Binding the sheet of a nuclear transport factor 2 family protein

An exposed beta sheet poses an awkward chemical problem: greasy, polar and charged side chains lie side by side, and a partner must suit them all in one pose. Here the sheet belongs to a nuclear transport factor 2 family protein from Actinomycetes, and the partner is a 72-residue minibinder. All structures and binding effects below come from computation, not measurement.

Target sequence: MTEQFDLPAVLTELLYGTEDAEPLETTLDRLLAPDFVQRINGQVFQRQEFAPHVREMRKLAAGGGELQVLEQISTPAAVAGRYLFHMVAANGTALRFESHLFASVRDGTVARFVEVARQIENTDNDNFLTTTNAQ

Starting binder: VKIIKVIPSEEVVLVKFKDDDGNERLAMIEYDDDGEVEFIPYIDPDGEYVEGEPPEDLEDDLEEAVEYILSQ

Structure prediction before any mutation:
């Protein structure tokens, strides 16, 4: 009955999870195939390169956030969709990213992400650039 | 090829379709800045992920069907 891979749950764990709940490397090893590869906006990242990317995205969501599934299509071997990521950084900066994402599934894990993603709505875009780059 | 659903954007189209053997499959069509097709990851008939240059007839059929649907 429930043979559809739950990609929204995977995306939620990746972007809105915390180190206190589970170390990121442990989460990645559980959710992703050993040979996982991501292509995003034309750039390719191997599994080892993906973790730093997730850490940066998690910083943008450290103050909270949620995933909204706008549209989704699936087969037993793949899930693809249009997703809206709502993120609030620790300093209160709010961002939204829209992703068109294709995920191949193998043995209950994600083997490939192929994405085209962009920031949408410019409500705090200038604030984000000035506040998130200050260390 | 029968198109079941298309999720469009300016730079990418996600496609669920039924192949000639009746299997439901997924593909993505990614376009470059000039609007030309750059990359088509897809699921083959055996359910395996494939990327790059699909068979020419598959690429042409998907693009034609998608453009027809989007022009409605």
């Amino acid at each position: 009955m429930t043979e559809q891979f739950d990609l929204p749950a995977v995306l939620t764990e990746l972007l809105y999870g915390t180190e206190d709940a589970e170390p990121l490397e442990t989460t990645l090893d559980r959710l992703l195939a050993p040979d996982f590869v991501q292509r995003i906006n034309g750039q390719v990242f191997q599994r080892q390169e993906f973790a730093p990317h997730v850490r940066e995205m998690r910083k943008l969501a450290a103050g909270g956030g949620e995933l909204q599934v706008l549209e989704q299509i699936s087969t037993p071997a793949a899930v693809a969709g249009r997703y809206l990521f709502h993120m609030v950084a620790a300093n209160g900066t709010a961002l939204r990213f829209e992703s068109h994402l294709f995920a191949s599934v193998r043995d209950g894990t994600v083997a490939r992400f192929v994405e085209v993603a962009r920031q949408i709505e410019n409500t705090d875009n200038d604030n984000f650039l000035t506040t998130t780059n200050a260390q | 090829v029968k198109i079941i659903k298309v999720i469009p954007s300016e730079e990418v189209v996600l496609v669920k379709f039924k192949d000639d053997d009746g299997n439901e499959r997924l593909a993505m069509i990614e376009y470059d800045d000039d609007g030309e097709v750059e990359f088509i990851p897809y699921i083959d008939p055996d359910g395996e992920y494939v990327e790059g240059e699909p068979p020419e007839d598959l690429e042409d059929d998907l693009e034609e069907a998608v453009e027809y649907i989007l022009s409605q």

Each step makes replacements in the baseline, the best binder so far, and only an improvement is carried forward.

Binder M28 and Y49 both rest against target F102 and V114, and Y49 also meets target R112. Which way does binding move with M28->K and Y49->Q? Sharply downward, in the prediction. No reliable pose emerges. Charged and polar groups probably suit this hydrophobic patch poorly, though their effects cannot be separated.

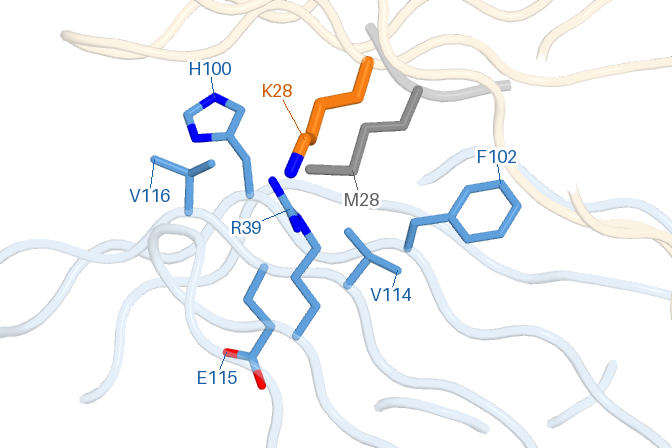
M28->K laid onto the earlier pose near target F102 and V114, with the old side chain gray, the new one orange and target residues blue. Dashes in these pictures mark polar contacts in a single prediction; the description keeps to bonds found in a majority of the models.

Binder A27 grazes target F102, M28 covers target F102 and V114, and binder F39 and P41 both touch V114. Should we expect A27->Y, M28->H, F39->W and P41->F to boost binding? No, expect a large decline. H28 keeps its partners and F41 reaches target R39, but W39 has no lasting contact and binder Y49 loses F102. So many large rings may crowd one another.

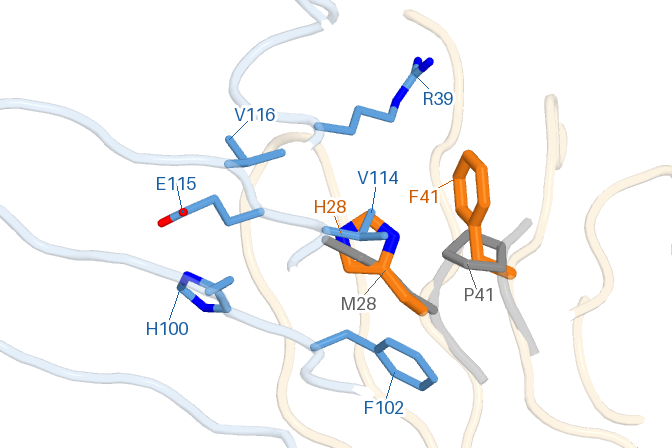
M28->H and P41->F beside target R39, F102 and V114.

Binder F39, on strand 4, lies against target R39 and V114. Is F39->Y alone likely to strengthen binding? No, it is predicted to be about neutral. Tyrosine keeps R39 but loses V114, and binder E30 loses target V116. The position seems to tolerate a hydroxyl without profiting from it.

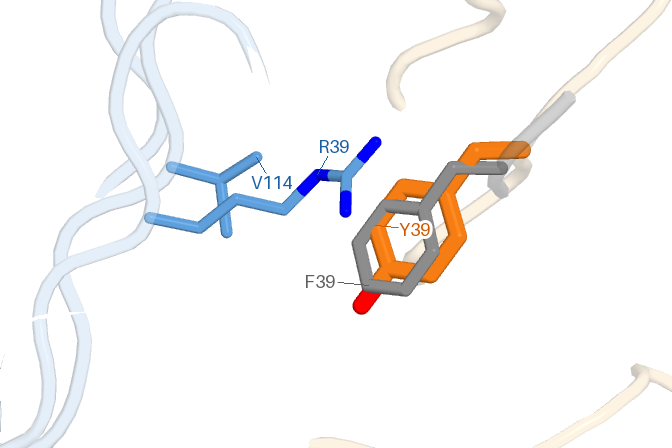
F39->Y beside target R39 and V114.

On strand 2, binder K16 touches target I73 and hydrogen-bonds to the backbone of target S74. In which direction does K16->Q shift binding? Neither way appreciably, as computed. Glutamine keeps I73 and drops the hydrogen bond, suggesting that this bond adds little.

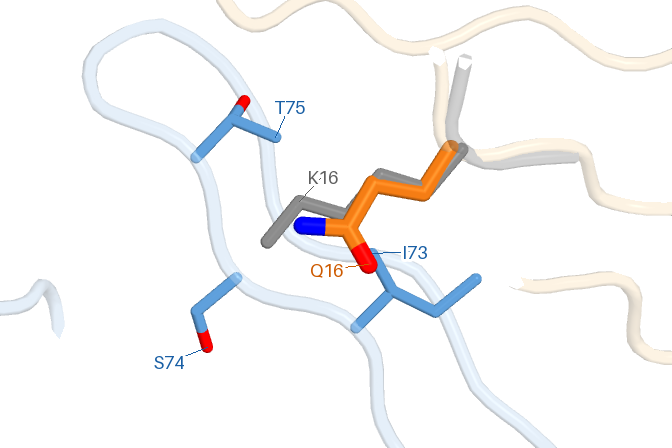
K16->Q beside target I73, S74 and T75.

Binder E30 forms a salt bridge with target R39, while K16 touches target I73, Y49 covers the hydrophobic patch and E38 has no regular partner. Should we expect a boost from K16->R, E30->K, E38->Q and Y49->D? No, expect a steep decline. The binder cannot be placed with confidence. Lysine facing arginine and a carboxylate on a greasy surface are both plausible causes.

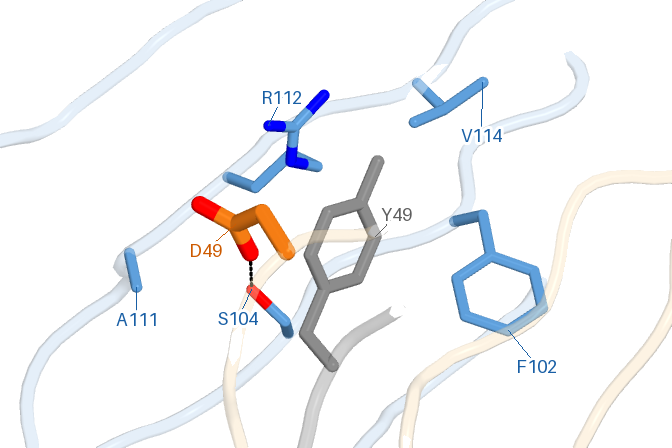
Y49->D near target F102, R112 and V114.

Binder I43, on strand 4, sits against target A78, F102 and S104. Is I43->L likely to strengthen binding? No, the prediction is weaker binding. Leucine touches target A77 instead, and binder E30 loses its salt bridge. Since the two side chains are isomers, the position of the branch probably matters.

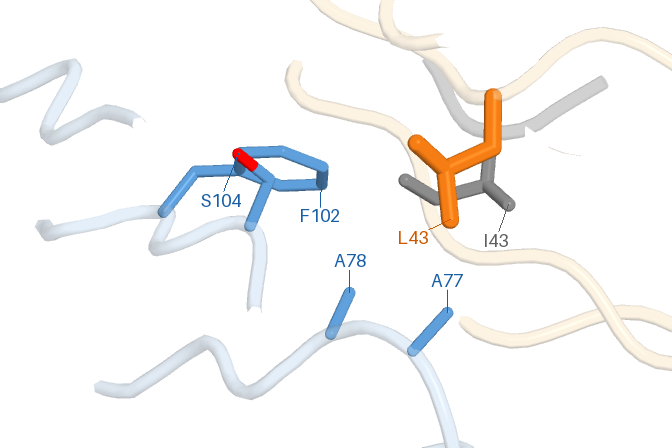
I43->L among target A77, A78, F102 and S104.

On strand 3, binder L26 nestles among target I73, S74, T75, A78, V79 and F102. Where does L26->Y take binding? Far downward, according to the calculation, with no dependable pose. A space that fits leucine is probably too tight for a long, rigid ring.

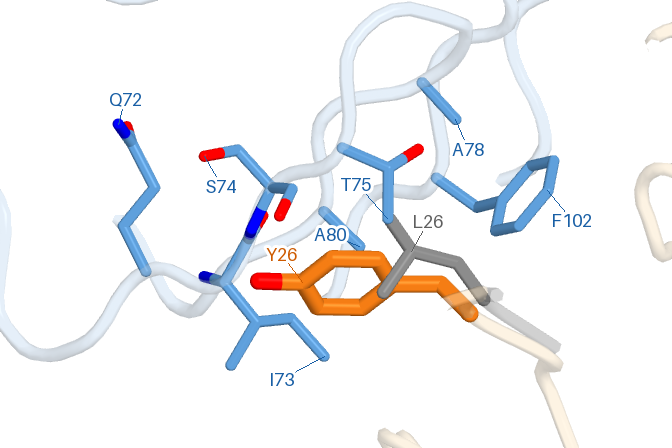
L26->Y laid onto the earlier pose near target I73, T75, A78 and F102.

Binder V12 contacts target H100 and V116, whereas binder V6 makes no sustained contact. Should we expect V6->R and V12->H to boost binding? No, a large decline is predicted, and the pose becomes uncertain. A larger, more polar residue at 12 may fit badly, though the arginine could also contribute.

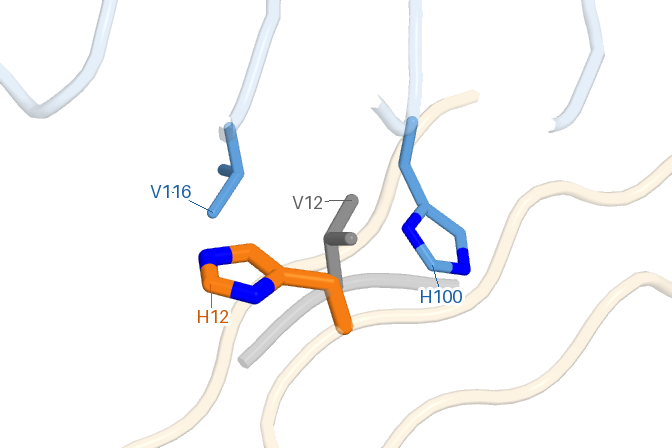
V12->H beside target H100 and V116.

Binder L14 lies over target A80 and G81, L26 fills its niche, E11 brushes target V116, and D21 has no stable contact. Are E11->Y, L14->F, D21->G and L26->F likely to strengthen binding? No, they are predicted to weaken it greatly. No convincing complex appears. This fits the idea that position 26 lacks room for a ring, without isolating that cause.

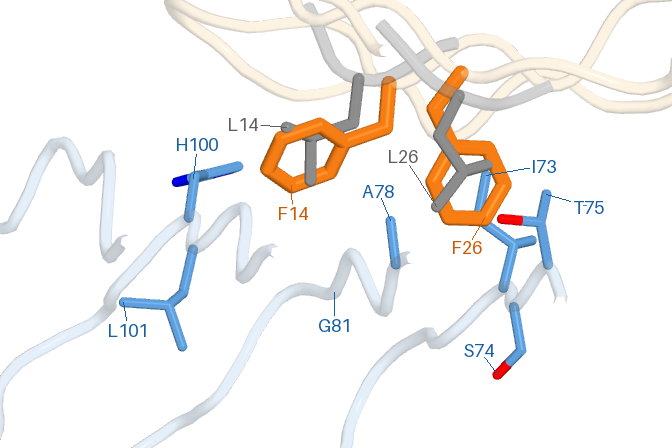
L26->F and L14->F near target I73, A78, G81 and H100.

The baseline is still the starting binder, with M28 against target F102 and V114, and P41 against V114. Which way does binding move with M28->F and P41->A? Strongly upward in the prediction, and both replacements enter the baseline. F28 keeps methionine's partners and adds target E115, while A41 only skims V114. Binder I40 takes over from F39 against target R39. A nonpolar ring plausibly covers the patch better, and alanine may make room for it, but neither is tested alone.

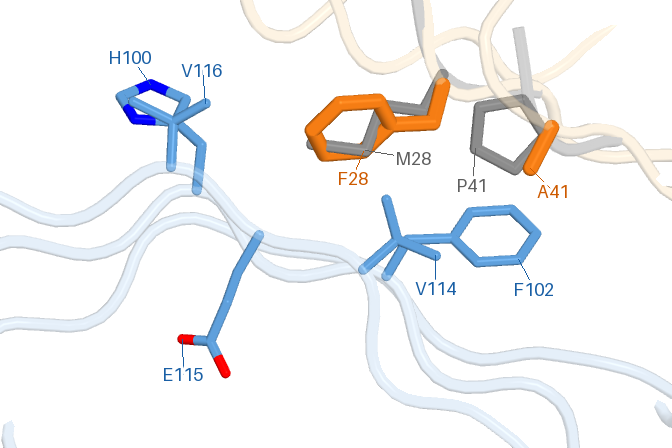
M28->F and P41->A beside target F102, V114 and E115.

Binder I7 lies along target E71, Q72 and I73, and the backbone of binder P8 hydrogen-bonds to target H100. K16 still meets target I73 and S74, and Y49 the patch. Should we expect a boost from I7->E, P8->Y, K16->E and Y49->F? No, expect a large decline. The modelled pose is unreliable. The new glutamates may sacrifice nonpolar contact, and the one at 7 may be repelled by target E71.

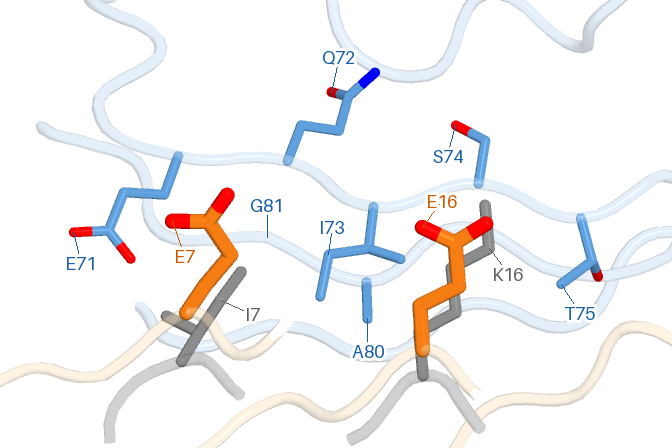
I7->E and K16->E near target E71, I73 and S74.

Binder K5 leans on target I73, and L14 now covers target A80, G81 and H100. Are K5->A and L14->D likely to strengthen binding? No, computed binding is much weaker. A5 hardly reaches I73, while D14 loses G81 and hydrogen-bonds to H100. Binder E10 gains a salt bridge to target R118, but such polar links probably cannot repay lost packing and the cost of stripping water from aspartate.

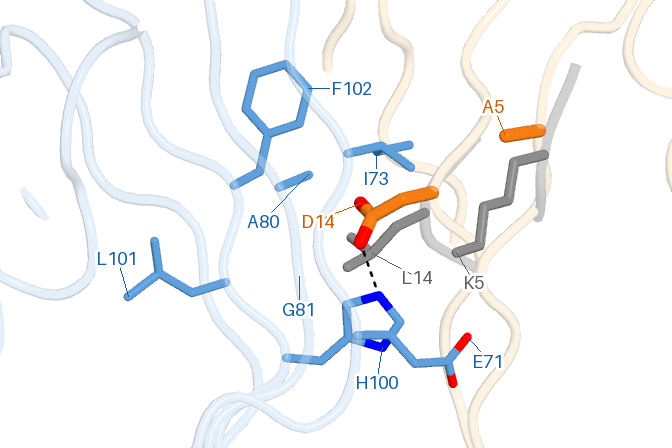
L14->D and K5->A near target I73, A80, G81 and H100.

Binder G52, on strand 5, has no persistent contact with the target. In which direction does G52->L shift binding? Upward: predicted binding improves, and L52 joins the baseline. Leucine makes no lasting contact either. Elsewhere, binder E11 and L26 settle against target V116 and S74 respectively, and F39 reclaims target R39 from I40. The effect looks indirect, perhaps because replacing flexible glycine steadies the strand.

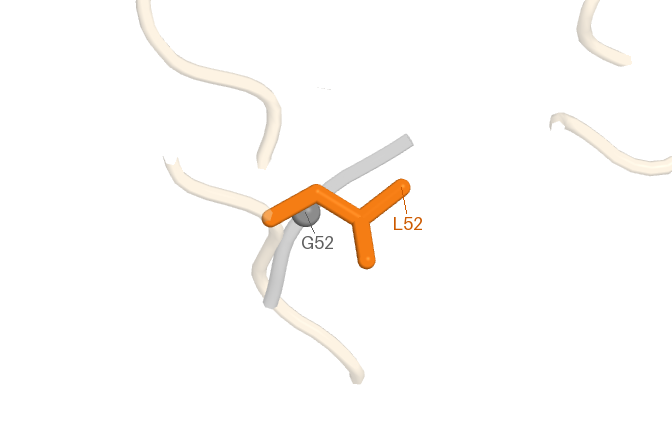
G52->L, with no target residue close enough to be drawn.

The backbone of binder P8 bonds to target H100, E24 grazes target T75, I43 meets target A77, A78 and F102, and A65 sits in the binder's helix without a target partner. Should we expect P8->S, E24->T, I43->T and A65->V to boost binding? Yes, a boost is predicted, and all four are carried forward. S8, T24 and T43 touch the target only lightly and V65 gains no partner, so contacts do not explain it. Threonine favors strands and, unlike leucine, shares isoleucine's beta branch, which might help the fold.

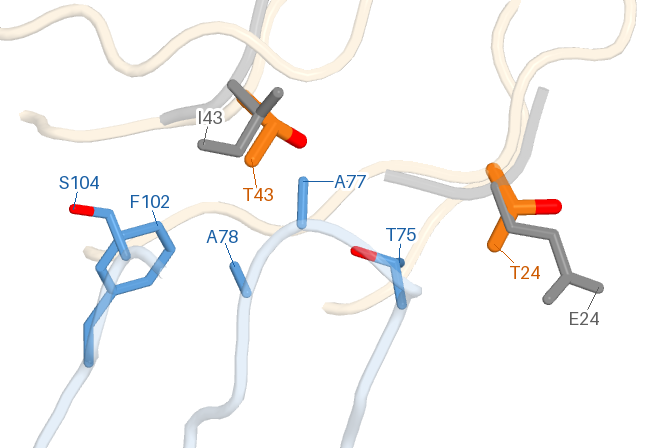
I43->T and E24->T near target T75, A77, A78 and F102.

Binder F39 touches target R39 and V114, and Y49 spans target F102, S104, R112 and V114. Are F39->Y and Y49->Q likely to strengthen binding? No, they are expected to weaken it. Y39 keeps both partners, while Q49 hydrogen-bonds to S104 but loses V114. Because F39->Y was about neutral on an earlier baseline, losing the ring at 49 is the likelier cause.

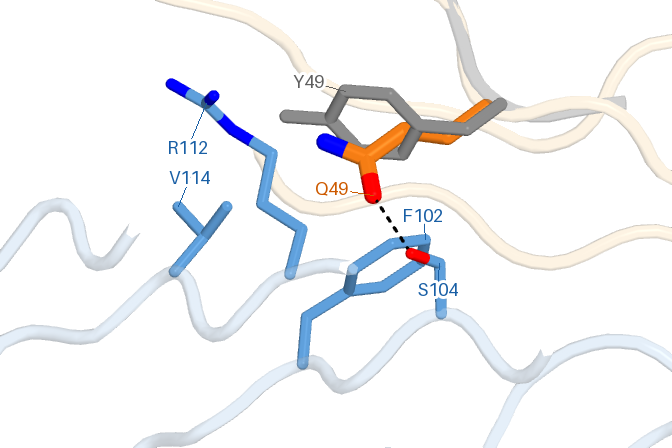
Y49->Q beside target F102, S104, R112 and V114.

Binder E51, on strand 5, forms a salt bridge with target R112. Where does E51->D take binding? The calculation shows no clear change, so glutamate stays. The shorter aspartate loses the bridge, which suggests that this pairing is worth little, perhaps because water competes for both charges.

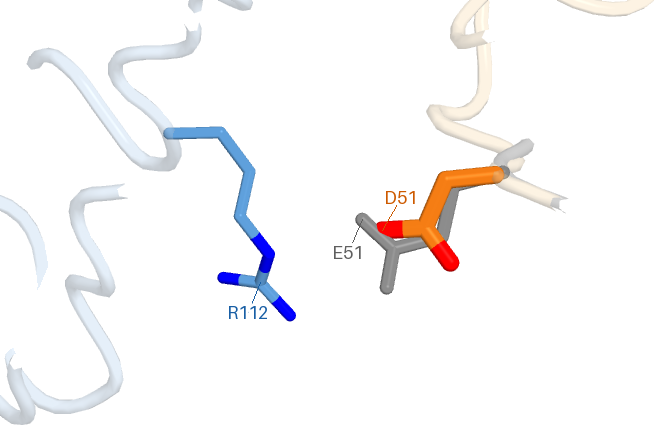
E51->D near target R112.

Binder R25 brushes target T75, while E30 pairs with target R39 and touches target V116. Should we expect a boost from R25->S and E30->H? No, expect a decline. S25 still brushes T75, and H30 keeps V116 but forms no salt bridge. Losing that charge pair is a plausible cause, although R25->S may share the blame.

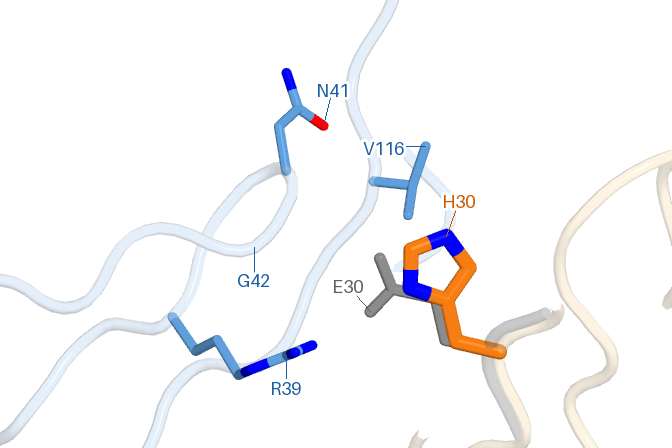
E30->H near target R39, G42 and V116.

Binder I7 lines target E71 through I73, F28 covers the patch, and binder E30 and F39 both engage target R39. Are I7->R, F28->Y, E30->Y and F39->Y likely to strengthen binding? No, modelled binding is far weaker. Y28 and Y39 keep their partners, but R7 merely grazes E71 and Y30 lacks the salt bridge. Those losses probably matter, and burying a hydroxyl at 28 may add to the cost.

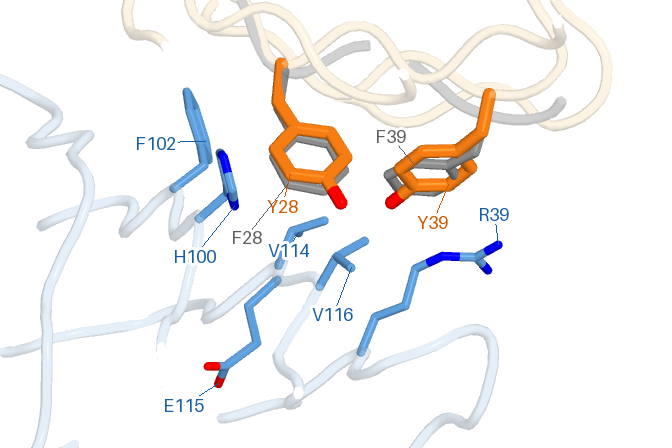
F28->Y and F39->Y beside target R39, F102, V114 and E115.

The best design overall carries P8->S, E24->T, M28->F, P41->A, I43->T, G52->L and A65->V. It is predicted to bind far better than the start, and its interface is modelled with confidence.

Final binder: VKIIKVISSEEVVLVKFKDDDGNTRLAFIEYDDDGEVEFIAYTDPDGEYVELEPPEDLEDDLEEVVEYILSQ

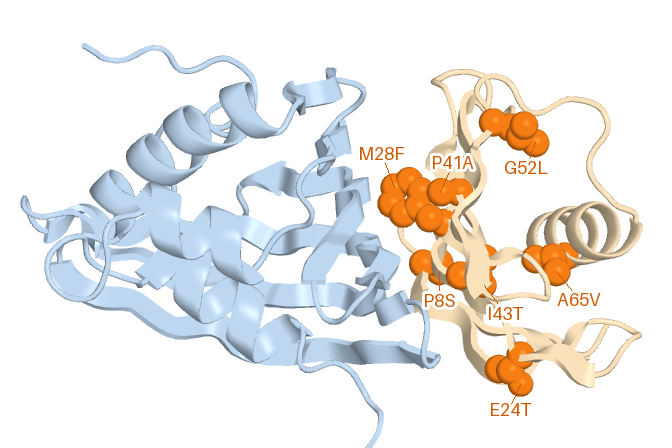
The whole final complex, with the target pale blue, the binder pale orange and side chains that differ from the start as orange spheres.

The predictions favor a binder that covers target F102 and V114 with aromatic rings: phenylalanine at 28, accompanied by a small alanine at 41, tyrosine at 49, and phenylalanine or tyrosine at 39. Across the rest of the sheet they favor aliphatic side chains, with binder I7 along target E71 through I73, V12 against target H100 and V116, L14 over target A80 and G81, and L26 between target I73 and F102.

Among polar contacts, the best supported is binder E30 opposite target R39, while the hydrogen bond from binder K16 and the salt bridge from binder E51 appear dispensable. Positions with little direct contact also deserve attention, since leucine at 52 and the combined replacements at 8, 24, 43 and 65 improve predicted binding.

The predictions argue against a ring at 26 and leucine at 43. With less certainty, because the replacements come in groups, they also discourage charges at 7, 14, 28 or 49, histidine at 12, glutamine at 49, and several added rings crowded together. A new hydrogen bond does not appear to make up for lost hydrophobic cover on this target.